# Editing a minibinder against a HicB-like antitoxin

The target is a HicB-like antitoxin of toxin-antitoxin system domain-containing protein from Secundilactobacillus.

Target sequence: MQRVVYPAIFDPTAVINHIQVTVPDVPSVKVLGTNNADAVSKASDAIGKALAKTTEVPVPSAPFELTVEAGQSINFIVLDLDEYRESAN

Starting binder: DEDDEFDVLIEIIQAFVRFMQFIRKNVDSNNENAKELIRLFQEMWELLHEFASEDDEEDLEEIIPLIERFIRVASKFSPSIIIKFLKQLQ

The two are predicted to dock like this:
């Protein structure tokens, strides 16, 4: 099991009725959820798919060093990277 | 399940991040207790990633004392600051 943790920036102000999620350590990831649980699920899936394409696993940033704007928050996205790499078989 | 311990650690560390961001906005950056929180958090963060990838019980045993120290240092801030933070969590 290759479990990874990434800080993600949740922004409920970017798109009306949505939560935008960006992941500084995986810049290709940008998703829109309709609620917090949906946003987490979509972000986890996007990170897993993005990292399954490469052999490199980015080092997670320290979350308190991230810059967040008013209304934004930081949440951690946890995933098992092996689950995404199994689908490549 | 052994993974329940990891999930609990994640929730605790997320709460610590929210507290540190609150302190960053409300307390002078030269405050000795604020500096100590940053140092403790950095140690916990590094061990968390080692534990996530290796599932090493020694990493868990090292993280728990750091959590206790973080809480102890956090408790040194004035009650009015602590209450203000708790209200912000709502």
């Amino acid at each position: 099991m290759q479990r990874v943790v990434y800080p993600a920036i949740f922004d409920p102000t970017a798109v009306i009725n949505h939560i935008q999620v960006t992941v500084p350590d995986v810049p290709s990831v940008k998703v829109l959820g309709t609620n917090n649980a949906d946003a987490v699920s979509k972000a986890s899936d996007a990170i897993g798919k993005a990292l399954a394409k490469t052999t490199e696993v980015p080092v997670p940033s320290a979350p308190f060093e991230l810059t967040v704007e008013a209304g934004q928050s930081i949440n951690f996205i946890v995933l098992d990277l092996d689950e995404y790499r199994e689908s490549a078989n | 399940d052994e993974d329940d311990e990891f999930d609990v650690l994640i929730e605790i560390i997320q709460a610590f991040v929210r507290f540190m961001q609150f302190i960053r906005k409300n307390v002078d950056s030269n405050n000795e207790n604020a500096k100590e929180l940053i140092r403790l958090f950095q140690e916990m963060w590094e061990l968390l990633h080692e534990f996530a990838s290796e599932d090493d019980e020694e990493d868990l045993e090292e993280i728990i004392p750091l959590i206790e120290r973080f809480i102890r240092v956090a408790s040194k801030f004035s009650p009015s600051i602590i209450i203000k933070f708790l209200k912000q969590l709502q």

All structures and binding changes here are computed predictions, not laboratory observations.

## Around target P63 and F64

The first mutant carries F41Y. In the binder's second helix, F41 rests against target P63 and F64. Swapped into the starting design, our initial incumbent, the edit is predicted to leave binding about the same. Y41 touches the same residues, suggesting that the ring does the work and the hydroxyl adds little. The incumbent stays.

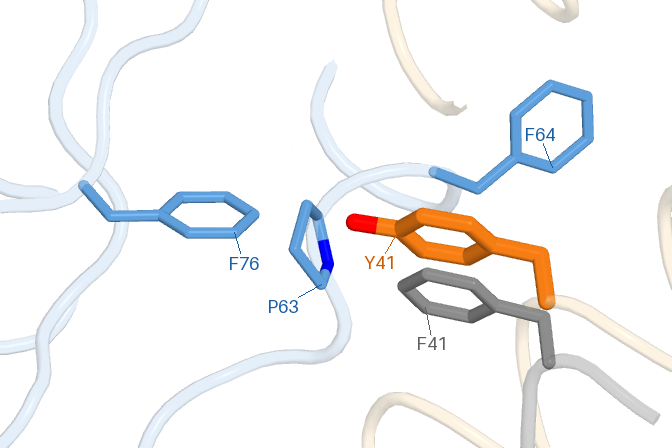
F41Y beside target P63, F64 and F76, with the old side chain gray, the new one orange and target residues blue. Here and below, any dashes link polar atoms that lie close in one sampled model; the text follows the consensus of the predictions, so the two can differ.

Next comes Q21K, in the first helix, where the glutamine only grazes target V68 and I74. This mutant should bind about as avidly as the incumbent. K21 hydrogen-bonds to the backbone of target F64 and L66, but those bonds may merely replace ones made with water. The edit is not kept.

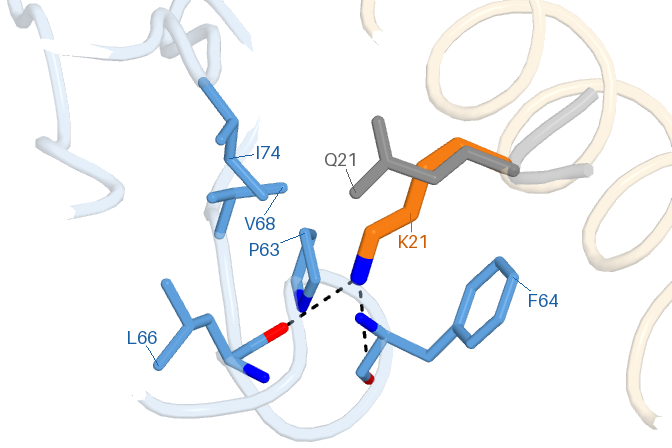
Q21K with target P63, F64, L66, V68 and I74.

One helical turn earlier, V17F replaces a valine that touches target P63 and F76. This aromatic edit is predicted to strengthen binding. F17 keeps those partners and reaches target F64 and I74, while binder F41 now meets target F76 too. The ring probably fills a hydrophobic space that valine leaves partly empty, outweighing a few contacts lost elsewhere. The mutant becomes the incumbent.

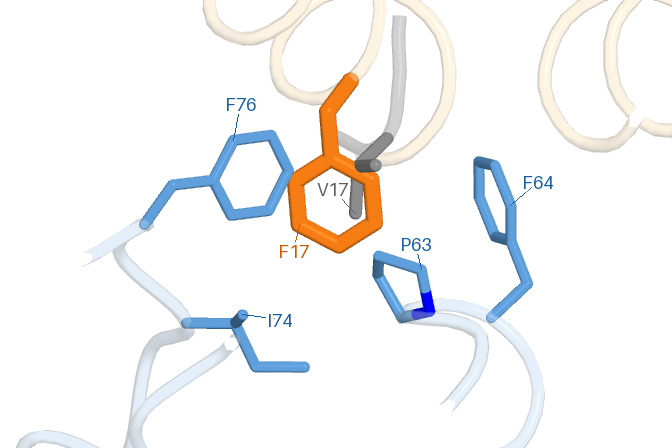
V17F with target P63, F64, I74 and F76.

F41V changes the binder ring that now lies against target P63, F64 and F76. Placed in the incumbent, it impairs predicted binding. V41 makes no lasting contact with the target. Since tyrosine is tolerated here, valine likely falls short in reach, and F41 stays.

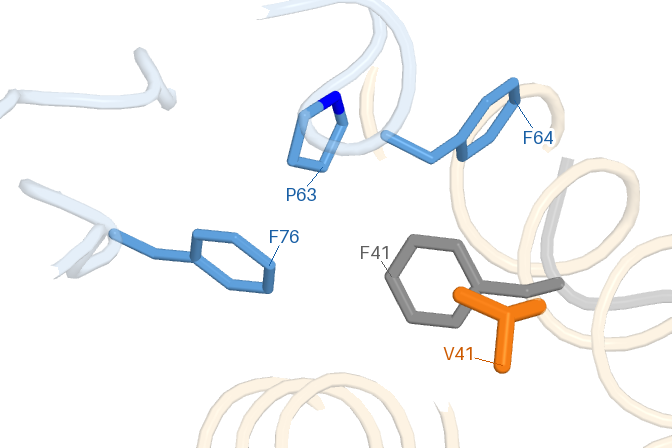
F41V with target P63, F64 and F76.

## Along the target's strands

S53L alters a serine in the second helix that brushes target Q2 and R3. The mutant should bind more avidly than the incumbent. L53 settles against target Q2 and V57, and binder L48 picks up target V5. Leucine plausibly buries nonpolar surface that the small, polar serine cannot cover. The edit is carried forward.

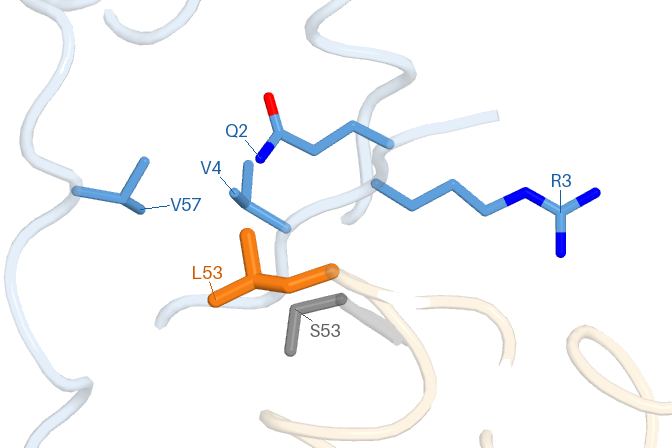
S53L with target Q2, R3, V4 and V57.

In the first helix, R18A removes an arginine that hydrogen-bonds to target N75 and the backbone of target I74. This truncation leaves modelled binding essentially as is, although A18 holds no steady contact. The bonds may earn little once the cost of ordering and desolvating an arginine is paid. The incumbent is unchanged.

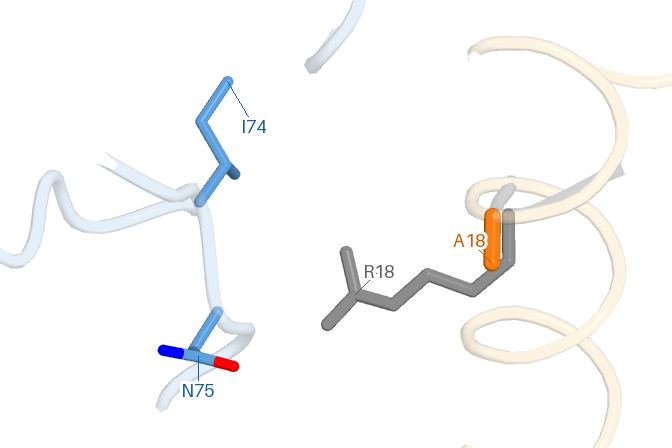
R18A with target I74 and N75.

F6Q replaces a ring early in the first helix that leans on target R3 and V78. Introduced into the incumbent, it is predicted to impair binding. Q6 only skims target R3, and binder L48, A52 and L53 each lose a contact. Binder D3 and D7 gain polar interactions with target R3, but these apparently cannot make up for the lost nonpolar packing. F6 is retained.

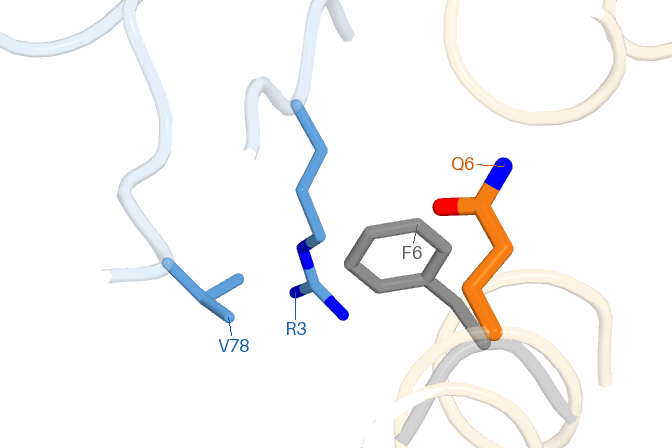
F6Q with target R3 and V78.

## The first helix and target F64

F17Q exchanges the binder ring that spans target P63, F64, I74 and F76. This mutant should bind less avidly than the incumbent. Q17 still touches target P63 and F76 but loses F64 and I74, returning to the partners valine had. The likely problem is a smaller, polar side chain in a hydrophobic setting, so F17 remains.

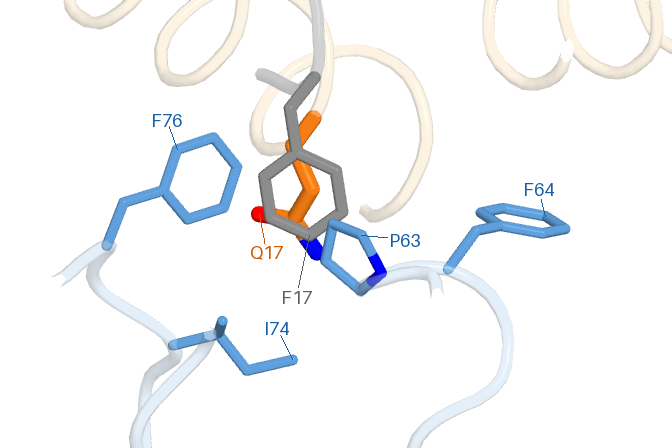
F17Q with target P63, F64, I74 and F76.

Farther along the helix, R24V replaces an arginine that hydrogen-bonds to the backbone of target F64. The shortening edit is expected to leave binding much as it is. V24 has no persistent target contact, which suggests that the bond is dispensable. The incumbent stands.

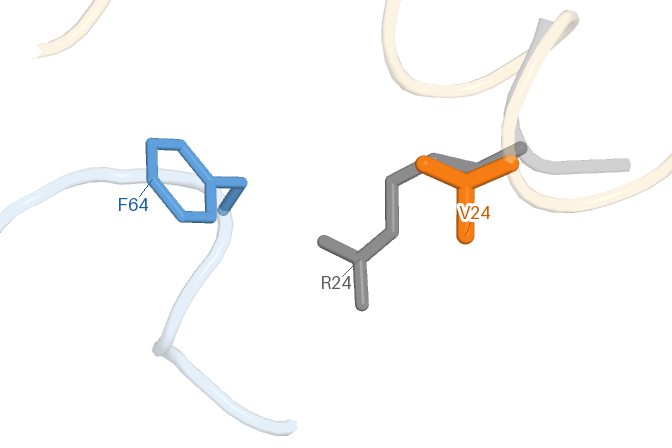
R24V with target F64.

R24Y puts an aromatic ring in place of that same hydrogen-bonding arginine. In the incumbent, it does not appreciably alter predicted binding. Y24 also fails to engage the target steadily, so a ring near target F64 does not guarantee packing. With such different side chains scoring alike, this position looks permissive. R24 stays.

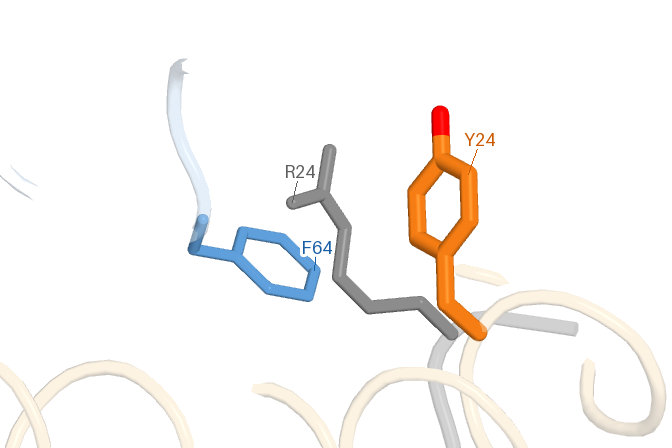
R24Y with target F64.

## Near target R3 and beyond the interface

F6L revisits the binder phenylalanine that contacts target R3 and V78. The mutant should bind more avidly than the incumbent. L6 lies against target R3, and binder L53 gains a backbone-to-backbone hydrogen bond with that arginine. Unlike glutamine, leucine keeps the site nonpolar, and its smaller bulk may let the chains settle closer. This is the new incumbent.

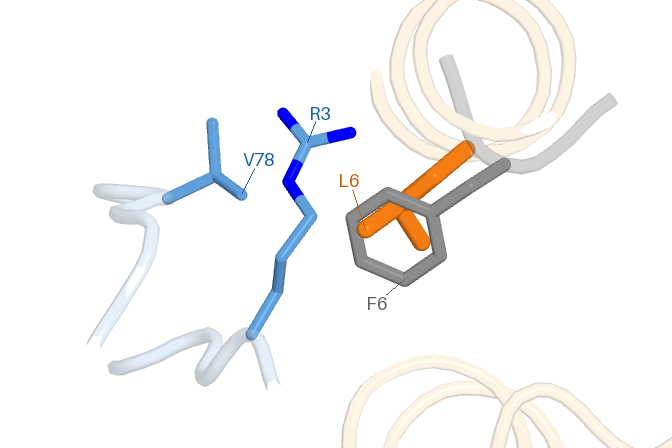
F6L with target R3 and V78.

S80E changes a serine in the fourth helix that has no regular contact with the target. This acidic edit leaves computed binding about as is. E80 finds no partner either, probably because it is too far from the interface, and it is not adopted.

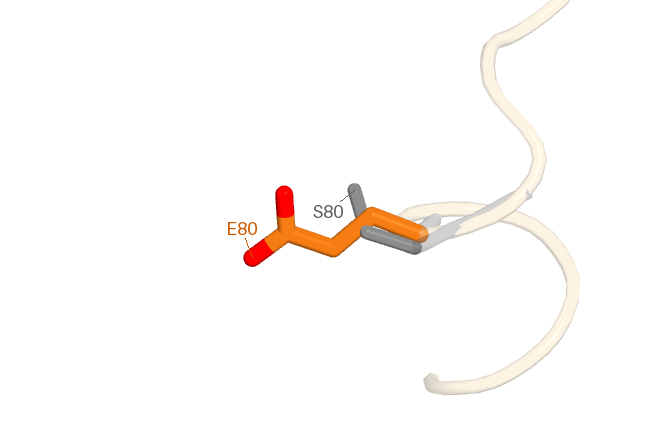
S80E, with no target residue near enough to be drawn.

The next mutant combines D3N and I10V in the first helix. Binder D3 makes a backbone hydrogen bond to target R3, while binder I10 touches target V5 and V78. Swapped in together, the edits boost predicted binding. N3 hydrogen-bonds to target R3 and rests against target M1, and V10 adds target F76 to the isoleucine's partners. A closer fit along the target's strands could explain the gain, but neither edit is tested alone, so neither can claim it. Both are carried forward.

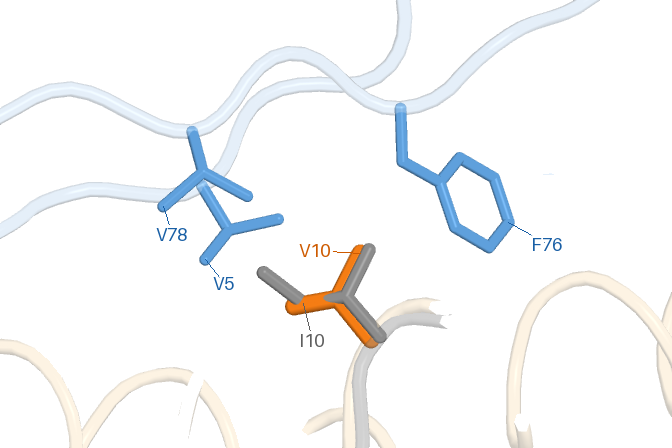
I10V with target V5, F76 and V78.

## Along the second helix

Another mutant pairs R24K with F41M. Binder R24 now lies against target F64, and binder F41 against target P63, F64 and F76. The mutant should bind far less avidly than the incumbent. K24 scarcely reaches target F64, M41 keeps only that residue, and binder L53 loses its backbone bond to target R3. The earlier single edits make the missing ring at position 41 the likelier cause, though this pair cannot separate the effects. Neither edit is kept.

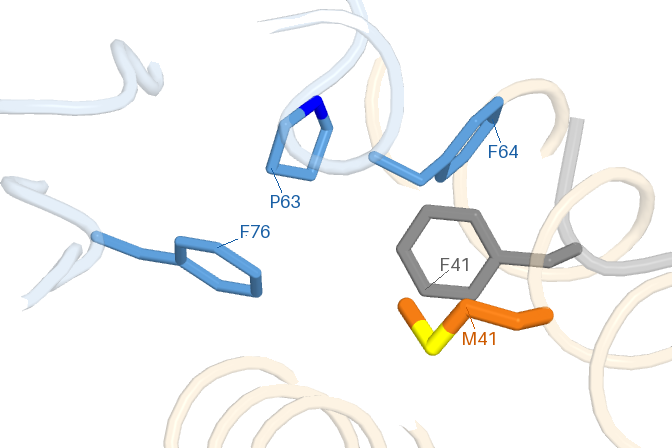
F41M with target P63, F64 and F76.

L53E replaces the binder leucine that contacts target Q2 and V57 and bonds through its backbone to target R3. The charged edit is predicted to weaken binding. E53 only brushes target M1, Q2, R3 and V57, forming no salt bridge despite the nearby arginine. Like serine, glutamate seems a poor substitute for nonpolar bulk here. L53 stays.

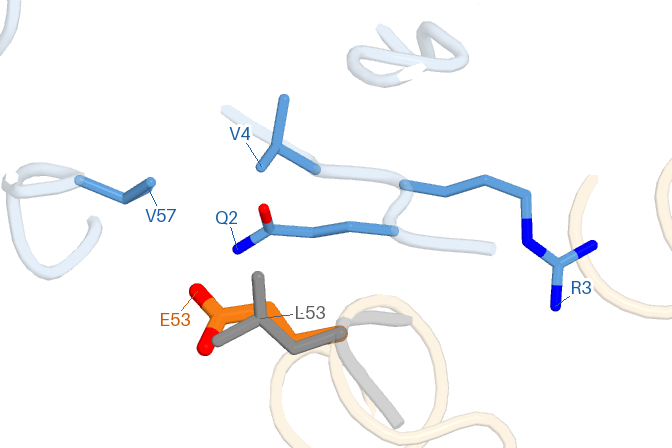
L53E with target Q2, R3, V4 and V57.

Next door, A52M enlarges an alanine that sits against target R3 and shares a backbone hydrogen bond with it. Added to the incumbent, it sharply impairs predicted binding. M52 reaches target V4, V5 and P60, but the backbone bonds from binder positions 52 and 53 to target R3 both disappear. Binder L53 also loses target V57, and binder L6 loses target V78. The longer side chain probably pries this close-fitting region apart, and the edit is dropped.

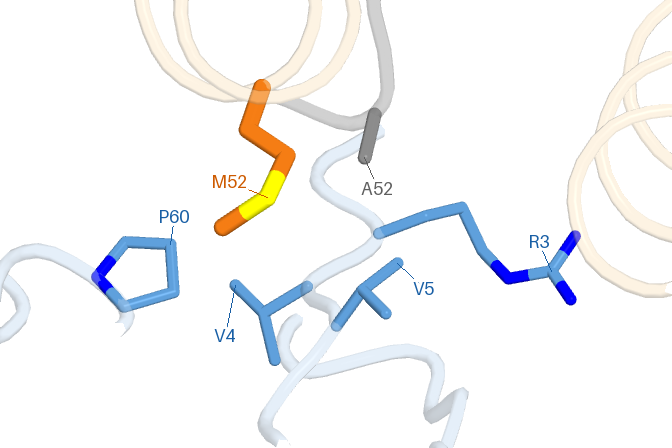
A52M with target R3, V4, V5 and P60.

## What this target wants from a binder

The best design carries D3N, F6L, I10V, V17F and S53L. It is predicted to bind far better than the starting design, with a confidently modelled interface.

Final binder: DENDELDVLVEIIQAFFRFMQFIRKNVDSNNENAKELIRLFQEMWELLHEFALEDDEEDLEEIIPLIERFIRVASKFSPSIIIKFLKQLQ

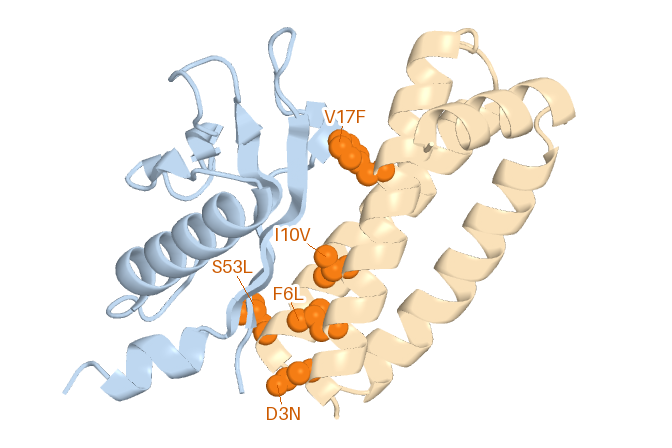
The final complex, with the target pale blue, the binder pale orange and side chains that differ from the start as orange spheres.

Over target P63, F64, I74 and F76, the predictions favor aromatic rings: phenylalanine at binder position 17, and phenylalanine or tyrosine at 41. Binder W45 also spreads across target V5, P7, P60, P63 and F76, though no mutant tests its contribution.

Around target R3, they favor a close, largely nonpolar fit: leucine at binder positions 6 and 53, and a small alanine at 52, with the backbones of 52 and 53 bonding to that arginine. Binder N3 and V10 are favored as a pair.

The predictions argue against glutamine at binder positions 6 and 17, glutamate at 53, losing the ring at 41 and crowding 52. The edits tried singly at binder positions 18, 21, 24 and 80 make little modelled difference, so shape and hydrophobic coverage appear to matter more than side-chain hydrogen bonds at the rim.